# Changing an antibody Fv against thioredoxin

The target is thioredoxin, possibly a single domain of it: MKFEQPDDIQLDGLAERLDGLEETWGNALEKNLIEMNLDPNLKHSVIFIDNLETRVFCCEECDHWRRVEIRVYNEIADRKMCEDCDENY

The starting Fv, numbered sequentially along each chain: VH: QVQLLESGAELARPGASVKLSCKASGYKFTYYAIQWVRQRPGQGLEWIGAIIPRIGKIRYSQKFKGKATLTADTSSSTASMQLSSLASEDSAVYYCARFSFYADYWGQGTSVTVSS VL: DIQMTQSPSSLSASLGGKVTITCKANQDIFNNIAWYQHKPGKGPRLLIYYVSKLASGISSRFSGSGSGRDYSFSISNLEPEDAATYYCLQYLSYPLTFGGGTKLEIK

Computed backbone of the complex, before any changes:
Amino acid sequence: MKFEQPDDIQLDGLAERLDGLEETWGNALEKNLIEMNLDPNLKHSVIFIDNLETRVFCCEECDHWRRVEIRVYNEIADRKMCEDCDENY
Amino acid sequence: QVQLLESGAELARPGASVKLSCKASGYKFTYYAIQWVRQRPGQGLEWIGAIIPRIGKIRYSQKFKGKATLTADTSSSTASMQLSSLASEDSAVYYCARFSFYADYWGQGTSVTVSS
Amino acid sequence: DIQMTQSPSSLSASLGGKVTITCKANQDIFNNIAWYQHKPGKGPRLLIYYVSKLASGISSRFSGSGSGRDYSFSISNLEPEDAATYYCLQYLSYPLTFGGGTKLEIK
């Protein structure tokens, strides 16, 4: 049995499922890929990850999935994080 | 219709730099990586690097770090690659491409010739 | 880096026949493989992605199979326009890597 490769509609749907979750990157991504009948090994695909990251990211500061529009660079921490975490600095 | 239009052929001297461009149309430019690939005469395809315009992420093959510089201009939907310190081994056809989940589109290629 | 070993490097076949090209990865690539056709003076054309999925507008004469490290690509009912160089590509991880290519000639 072969999983589907996601198209833009499925990728947008995956991003919507992830947005706002309070789970680590690996756990959230794998679970939601399986629930959408997508190959969970896509979490290893750099092309897939790059396409997903145009929509959402997992903030390394708080482990929350956020829309990419609120991703900022924090000069004190010298890394990218969500705006909510940035405000705590 | 997705289209990638590459800039015209380049003739350069050793040590010079050239800037190749790839103008995209027919899709949301910032949402997809633009890949760069070359083919030297009589050789296969080589991946050079990728740029994701929306988030500014850039990836290079180790071989091309310091040789290639990738940029993107979202206002003109144009990705560019600058090749520096040109040598005869940099003579090749250079392609830009967009790889997506259900389709892949390539430019027509830009020939770069480095003559001594 | 992931290496893609493509075989054969060249082959010749008759119109109406069938050819098969293989790519072997040095590690599992989890079906993240694509196959391209490349003719001189043109950009490569995507034929097959994710092992066996036909790209839009591509003839069902092209097919793919495999899993793990071992993948195959076939063209049936060969036509004159199939004369080209064919490449596999793994897209699991950077750097993206192509097979060495297979030059197909039609007699």
């Amino acid at each position: 049995m072969k999983f589907e490769q996601p198209d833009d509609i499925q990728l947008d749907g995956l991003a919507e499922r992830l947005d706002g979750l309070e789970e680590t990157w690996g756990n959230a991504l794998e679970k939601n890929l399986i629930e959408m009948n997508l190959d969970p090994n896509l979490k290893h695909s750099v092309i897939f990850i790059d396409n997903l990251e145009t929509r959402v990211f997992c903030c390394e500061e708080c482990d929350h999935w956020r829309r990419v529009e609120i991703r900022v660079y924090n000069e004190i921490a010298d890394r990218k994080m969500c705006e909510d975490c940035d405000e705590n600095y | 219709q997705v289209q990638l239009l590459e800039s015209g052929a380049e003739l350069a001297r050793p040590g010079a730099s050239v800037k190749l461009s790839c103008k995209a149309s027919g899709y949301k430019f910032t949402y997809y990586a633009i890949q760069w690939v070359r083919q030297r005469p009589g050789q296969g395809l080589e991946w050079i690097g990728a740029i994701i315009p929306r988030i500014g992420k850039i990836r290079y093959s180790q071989k091309f770090k310091g040789k290639a510089t990738l940029t993107a201009d979202t206002s003109s939907s144009t990705a560019s690659m600058q090749l520096s310190s040109l040598a005869s081994e940099d003579s090749a056809v250079y392609y830009c491409a967009r790889f997506s989940f259900y389709a892949d589109y390539w430019g027509q290629g830009t020939s770069v010739t480095v003559s001594s | 880096d992931i290496q893609m070993t493509q075989s054969p490097s060249s082959l010749s076949a008759s119109l109406g026949g069938k050819v098969t090209i293989t790519c072997k990865a040095n590690q599992d690539i989890f079906n993240n493989i694509a196959w391209y056709q490349h003719k001189p003076g043109k950009g490569p054309r995507l034929l097959i992605y994710y092992v066996s999925k036909l790209a839009s507008g591509i003839s069902s004469r092209f097919s793919g199979s495999g899993s793990g490290r071992d993948y195959s690509f076939s063209i049936s009912n060969l036509e004159p326009e199939d004369a080209a160089t064919y490449y596999c590509l793994q897209y699991l991880s950077y750097p993206l890597t192509f097979g060495g290519g297979t030059k197909l000639e039609i007699k």

All structures and binding effects here are computed, and none has been tested experimentally.

## CDR-L3 and the neighboring loops

The first mutant is VL Y94R. In CDR-L3, Tyr94 packs against target Val46 and Asp50 and hydrogen-bonds to the latter. Our model suggests that this change hinders recognition of the target, so the starting design remains the reference. No reliable pose emerges. Arginine could in principle pair with the aspartate, but probably cannot replace the ring's packing.

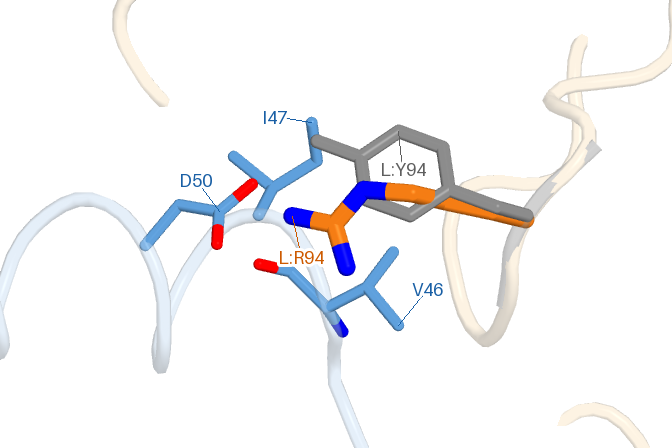
VL Y94R overlaid on the earlier pose near target Val46, Ile47 and Asp50, with the old side chain gray, the new one orange and target residues blue. Only one of the repeated predictions is pictured each time, with dashes for its possible hydrogen bonds; the text counts only contacts that most of the models share.

Next, VH S100Y is paired with VL N32V. Ser100 in CDR-H3 has no consistent contact, and Asn32 in CDR-L1 only grazes target Ser45. The result is likely a better binder and becomes the reference. Tyr100 hydrogen-bonds to target Asp8, including its backbone, and Val32 packs against target His44 and Ser45, although VH Arg59 loses its salt bridge to target Asp50. Longer reach and a nonpolar contact could each help, but their shares cannot be separated.

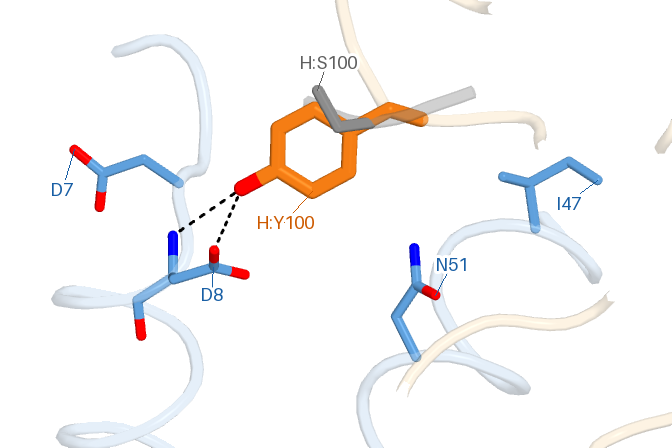
VH S100Y with target Asp7, Asp8, Ile47 and Asn51.

VL F30Y adds a hydroxyl to a CDR-L1 ring resting on target His44. Predicted affinity stays level, and the reference stands. Tyr30 makes no persistent contact, and VH Lys57 loses its salt bridge to target Asp50, suggesting that neither interaction is decisive.

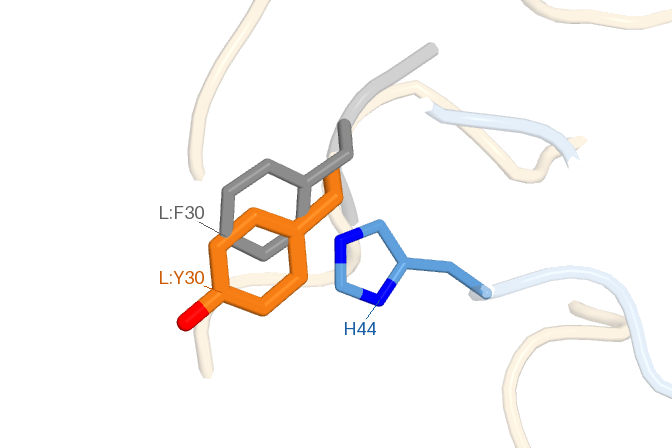
VL F30Y beside target His44.

## The VH loops and their VL partners

VH Y32Q/I52N/F101T alters all three heavy-chain loops. Tyr32 hydrogen-bonds to target Asp8 and packs on Asn51, Ile52 lies against target Asp50, and Phe101 contacts target Pro6, Leu11, Phe48 and Asn51. The prediction is no gain and no loss, so the changes are set aside. Gln32 hydrogen-bonds to both of the tyrosine's partners, Asn52 makes only glancing contact, and Thr101 packs on target Leu42. New hydrogen bonds from the VH backbone to target Asn51 and Arg55 may offset the lost aromatic packing.

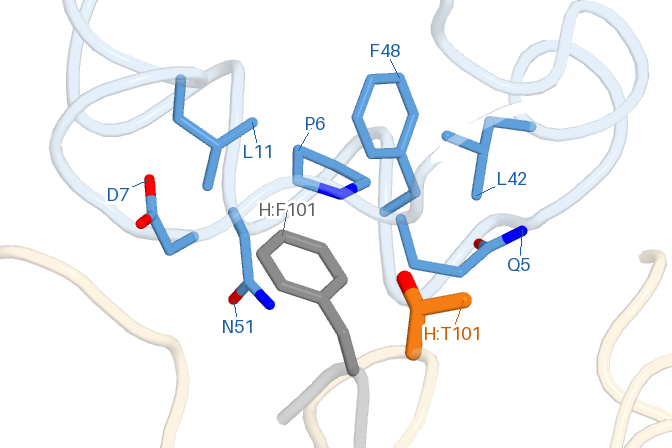
VH F101T among target Pro6, Leu11, Leu42, Phe48 and Asn51.

VH F101L with VL Y91K/L92E revisits that phenylalanine. In CDR-L3, Tyr91 packs on target Ser45 and Ile47 and shares a backbone hydrogen bond with Val46, while Leu92 touches target His44. Modeled binding holds steady, leaving the reference unchanged. Leu101 contacts target Leu42, and Glu92 hardly engages. Lys91 keeps the backbone bond and the contact with target Ile47, so its long aliphatic stem may stand in for the ring.

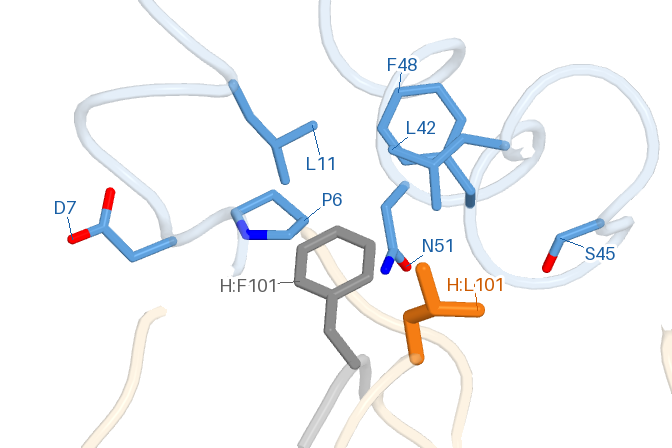
VH F101L near target Pro6, Leu11, Leu42 and Phe48.

VH Y32D with VL L96F replaces the tyrosine at target Asp8 and Asn51, plus a CDR-L3 leucine that brushes target Val46 and Ile47. The model suggests that this greatly hinders recognition, and the pair is dropped. It yields no dependable pose. Asp32 could repel target Asp8, or Phe96 could crowd the interface.

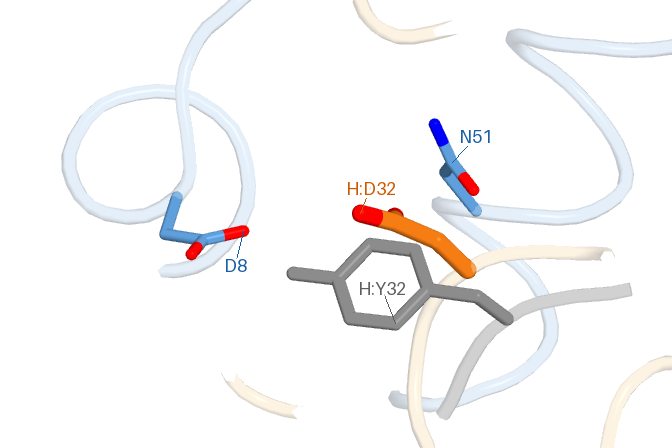
VH Y32D with target Asp8 and Asn51.

## VL positions 91 to 94 and target residues 44 to 50

VH Y32W with VL Y91L/Y94S replaces tyrosines facing target Asp8 and Asn51, Ser45 through Ile47, and Val46 and Asp50, respectively. This is likely a poorer binder than the reference, which stays. Trp32 retains packing but loses its hydrogen bond, and Leu91 keeps only target Ile47. Ser94 scarcely reaches target Val46 and leaves Asp50 altogether. That fits a need for tyrosine at VL 94, though any of the changes could contribute.

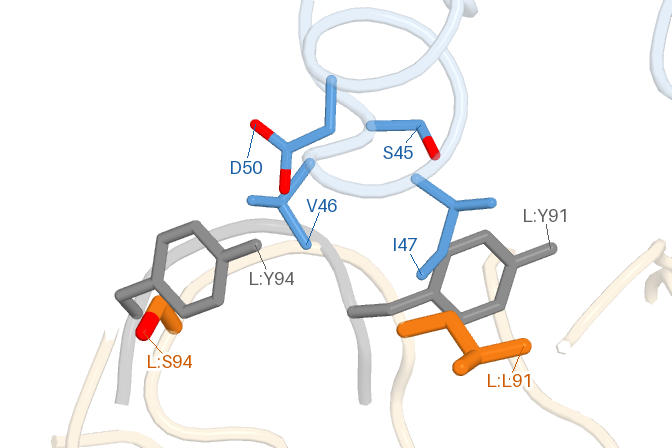
VL Y91L/Y94S with target Ser45, Val46, Ile47 and Asp50.

VL Y91G, on its own, removes the side chain lying against target Ser45 and Ile47. Predicted affinity falls, and glycine is not kept. Gly91 only skims this stretch, and the backbone bond to target Val46 disappears. Several VH contacts go too, including Phe101 with target Leu11. A side chain here probably both fills space and steadies the loop.

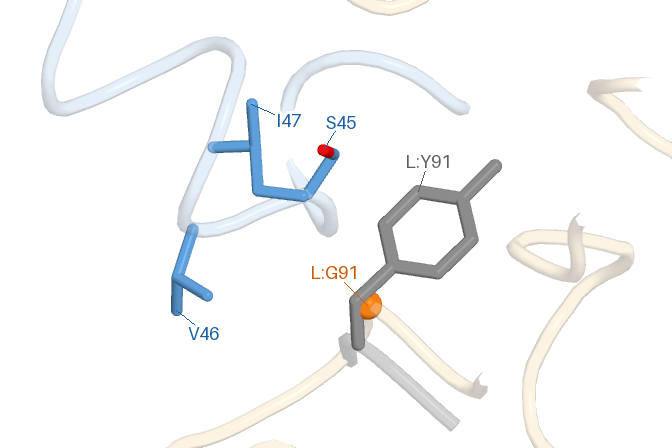
VL Y91G beside target Ser45, Val46 and Ile47.

VH F99A with VL Y91L shrinks two aromatics that pack against target Ile47, one from CDR-H3 and one from CDR-L3. The mutant is expected to bind worse and is discarded. The model cannot place it with confidence. Trimming both rings may leave the isoleucine poorly covered.

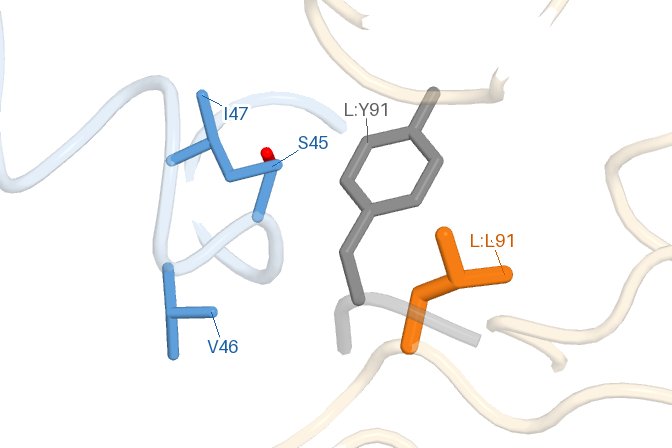
VL Y91L with target Ser45, Val46 and Ile47.

VL L92V shortens the residue touching target His44. Computed binding improves, making this the new reference. Val92 keeps that contact, and VH Phe101 gains packing on target Ile47. Meanwhile, VH Lys57 loses its salt bridge to target Asp50, and VL Tyr50 loses its hydrogen bond to target Asn41. The compact, beta-branched valine may let the loops seat better, but the contacts do not clearly explain the gain.

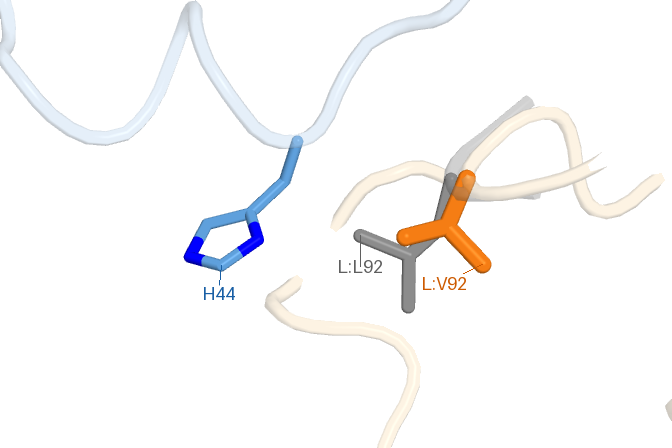
VL L92V next to target His44.

VL V32P/Y94L changes the valine against target His44 and Ser45 and the tyrosine against target Val46 and Asp50. Our model suggests much weaker recognition, so neither change is retained. No trustworthy pose is found. Leucine cannot supply the tyrosine's hydrogen bond, and proline may distort CDR-L1.

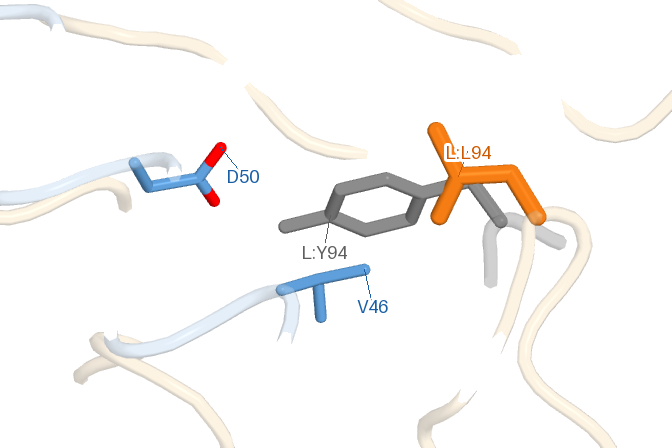
VL Y94L overlaid on the earlier pose near target Val46 and Asp50.

## The heavy-chain loops and the light-chain flank

VH Y31F/A33F is combined with VL F30Y. In CDR-H1, Tyr31 packs on target Thr54 and Ala33 lightly touches target Asp50, while VL Phe30 rests on target His44. The result is likely a far poorer binder, and the reference stands. Phe31 loses steady contact, Phe33 presses against target Asp50, Asn51 and Thr54, and Tyr30 contacts target Asn41 and His44. VH Tyr32 and VL Val32 both lose packing. Since F30Y was neutral alone, suspicion falls on the VH pair, perhaps on the bulky Phe33 meeting a polar surface.

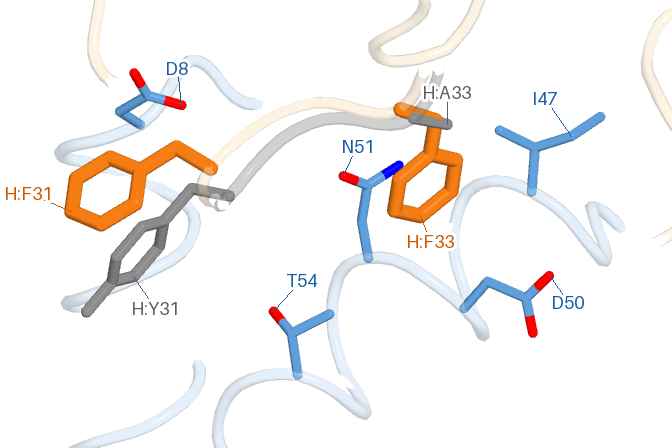
VH Y31F/A33F, with the old binder overlaid on the new pose, near target Asp50, Asn51 and Thr54.

VH Y100L also comes with VL F30Y. In the current reference, Tyr100 only brushes target Pro6, Ile47 and Asn51, and Phe30 still touches target His44. Predicted affinity stays level, so nothing is carried forward. Leu100 is similarly loose, and Tyr30 keeps the histidine contact. The earlier hydrogen bonds from Tyr100 are already absent, which may explain why leucine is tolerated.

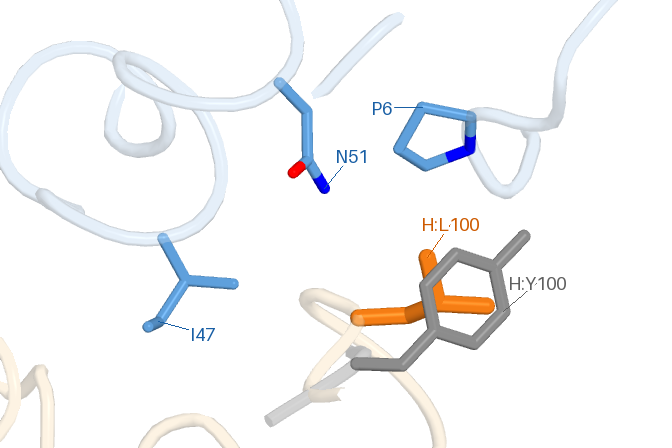
VH Y100L with target Pro6, Ile47 and Asn51.

VH I52T/Y102A is joined by VL Y91L. Ile52 packs on target Asp50, Tyr102 in CDR-H3 has no stable contact, and Tyr91 lies along target Ser45 through Ile47. This mutant is predicted to bind better and takes over as the reference. Thr52 sits lightly by target Asp50 and Thr54, Ala102 remains out of contact, and Leu91 packs on target Val46 while preserving the backbone bond.

Elsewhere, VH Tyr100 reaches target Gln5, VH Phe101 reaches target Phe3, and the VH Ile55 backbone switches from target Lys80 to Arg71. VH Tyr32 loses its bond to target Asp8. Smaller side chains may allow the loops to resettle, but no single change can be credited, especially as Y91L also appears in poorer mutants.

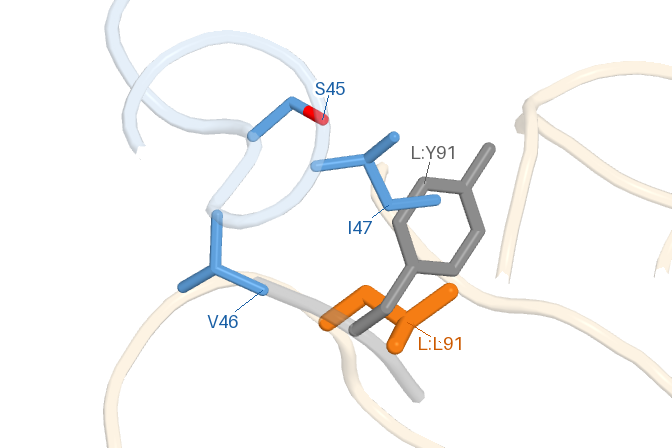
VL Y91L against target Ser45, Val46 and Ile47.

VH F99A/A103L is tested with VL F30Y. Phe99 packs on target Ile47, Ala103 in CDR-H3 has no regular contact, and Phe30 touches target His44. Modeled binding worsens, and the reference is retained. Ala99 still touches target Ile47 and adds a backbone bond to Asn51, Leu103 grazes the same isoleucine, and Tyr30 stays on the histidine. The new contacts with target Phe3, Gln5 and Arg71 vanish. Both F99A mutants fare worse, suggesting that this ring matters, though it is never changed alone.

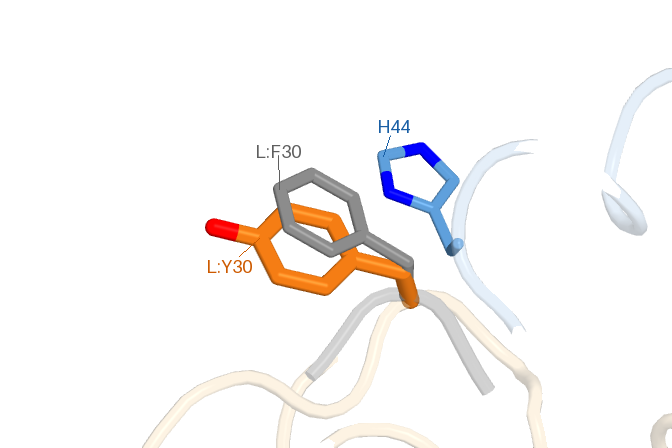
VL F30Y at target His44.

## What this target wants from a binder

The best design carries VH I52T/S100Y/Y102A and VL N32V/Y91L/L92V. It is predicted to bind far better than the start, with moderate confidence in its interface.

Its sequence is: VH: QVQLLESGAELARPGASVKLSCKASGYKFTYYAIQWVRQRPGQGLEWIGAITPRIGKIRYSQKFKGKATLTADTSSSTASMQLSSLASEDSAVYYCARFYFAADYWGQGTSVTVSS VL: DIQMTQSPSSLSASLGGKVTITCKANQDIFNVIAWYQHKPGKGPRLLIYYVSKLASGISSRFSGSGSGRDYSFSISNLEPEDAATYYCLQLVSYPLTFGGGTKLEIK

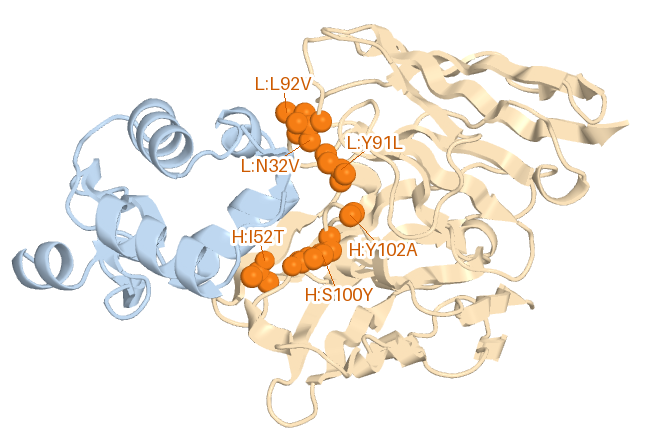
The final complex, with the target pale blue, the binder pale orange and side chains that differ from the start as orange spheres.

The predictions favor nonpolar coverage of target residues 44 to 47, with valine at VL 32 and 92, phenylalanine at VH 99, and a substantial side chain at VL 91. Tyrosine appears preferred at VL 94, where it combines packing on target Val46 with a hydrogen bond to Asp50.

VH Phe101 spans a largely hydrophobic patch including target Phe3, Leu42, Ile47 and Phe48, although smaller residues are tolerated in combinations. VH 100 and VL 30 also allow some latitude. Positive charges complement the acidic surface, with VH Lys28, Arg54 and Lys57 pairing with target Asp8, Glu69 and Glu53, respectively, but these binder positions are never varied. Salt bridges to target Asp50 do not track predicted binding.

The predictions argue against glycine at VL 91 and arginine at VL 94. With less certainty, because they occur only in combinations, they also disfavor other replacements at VL 94, alanine at VH 99, aspartate or tryptophan at VH 32, proline at VL 32, and phenylalanine at VH 33 or VL 96.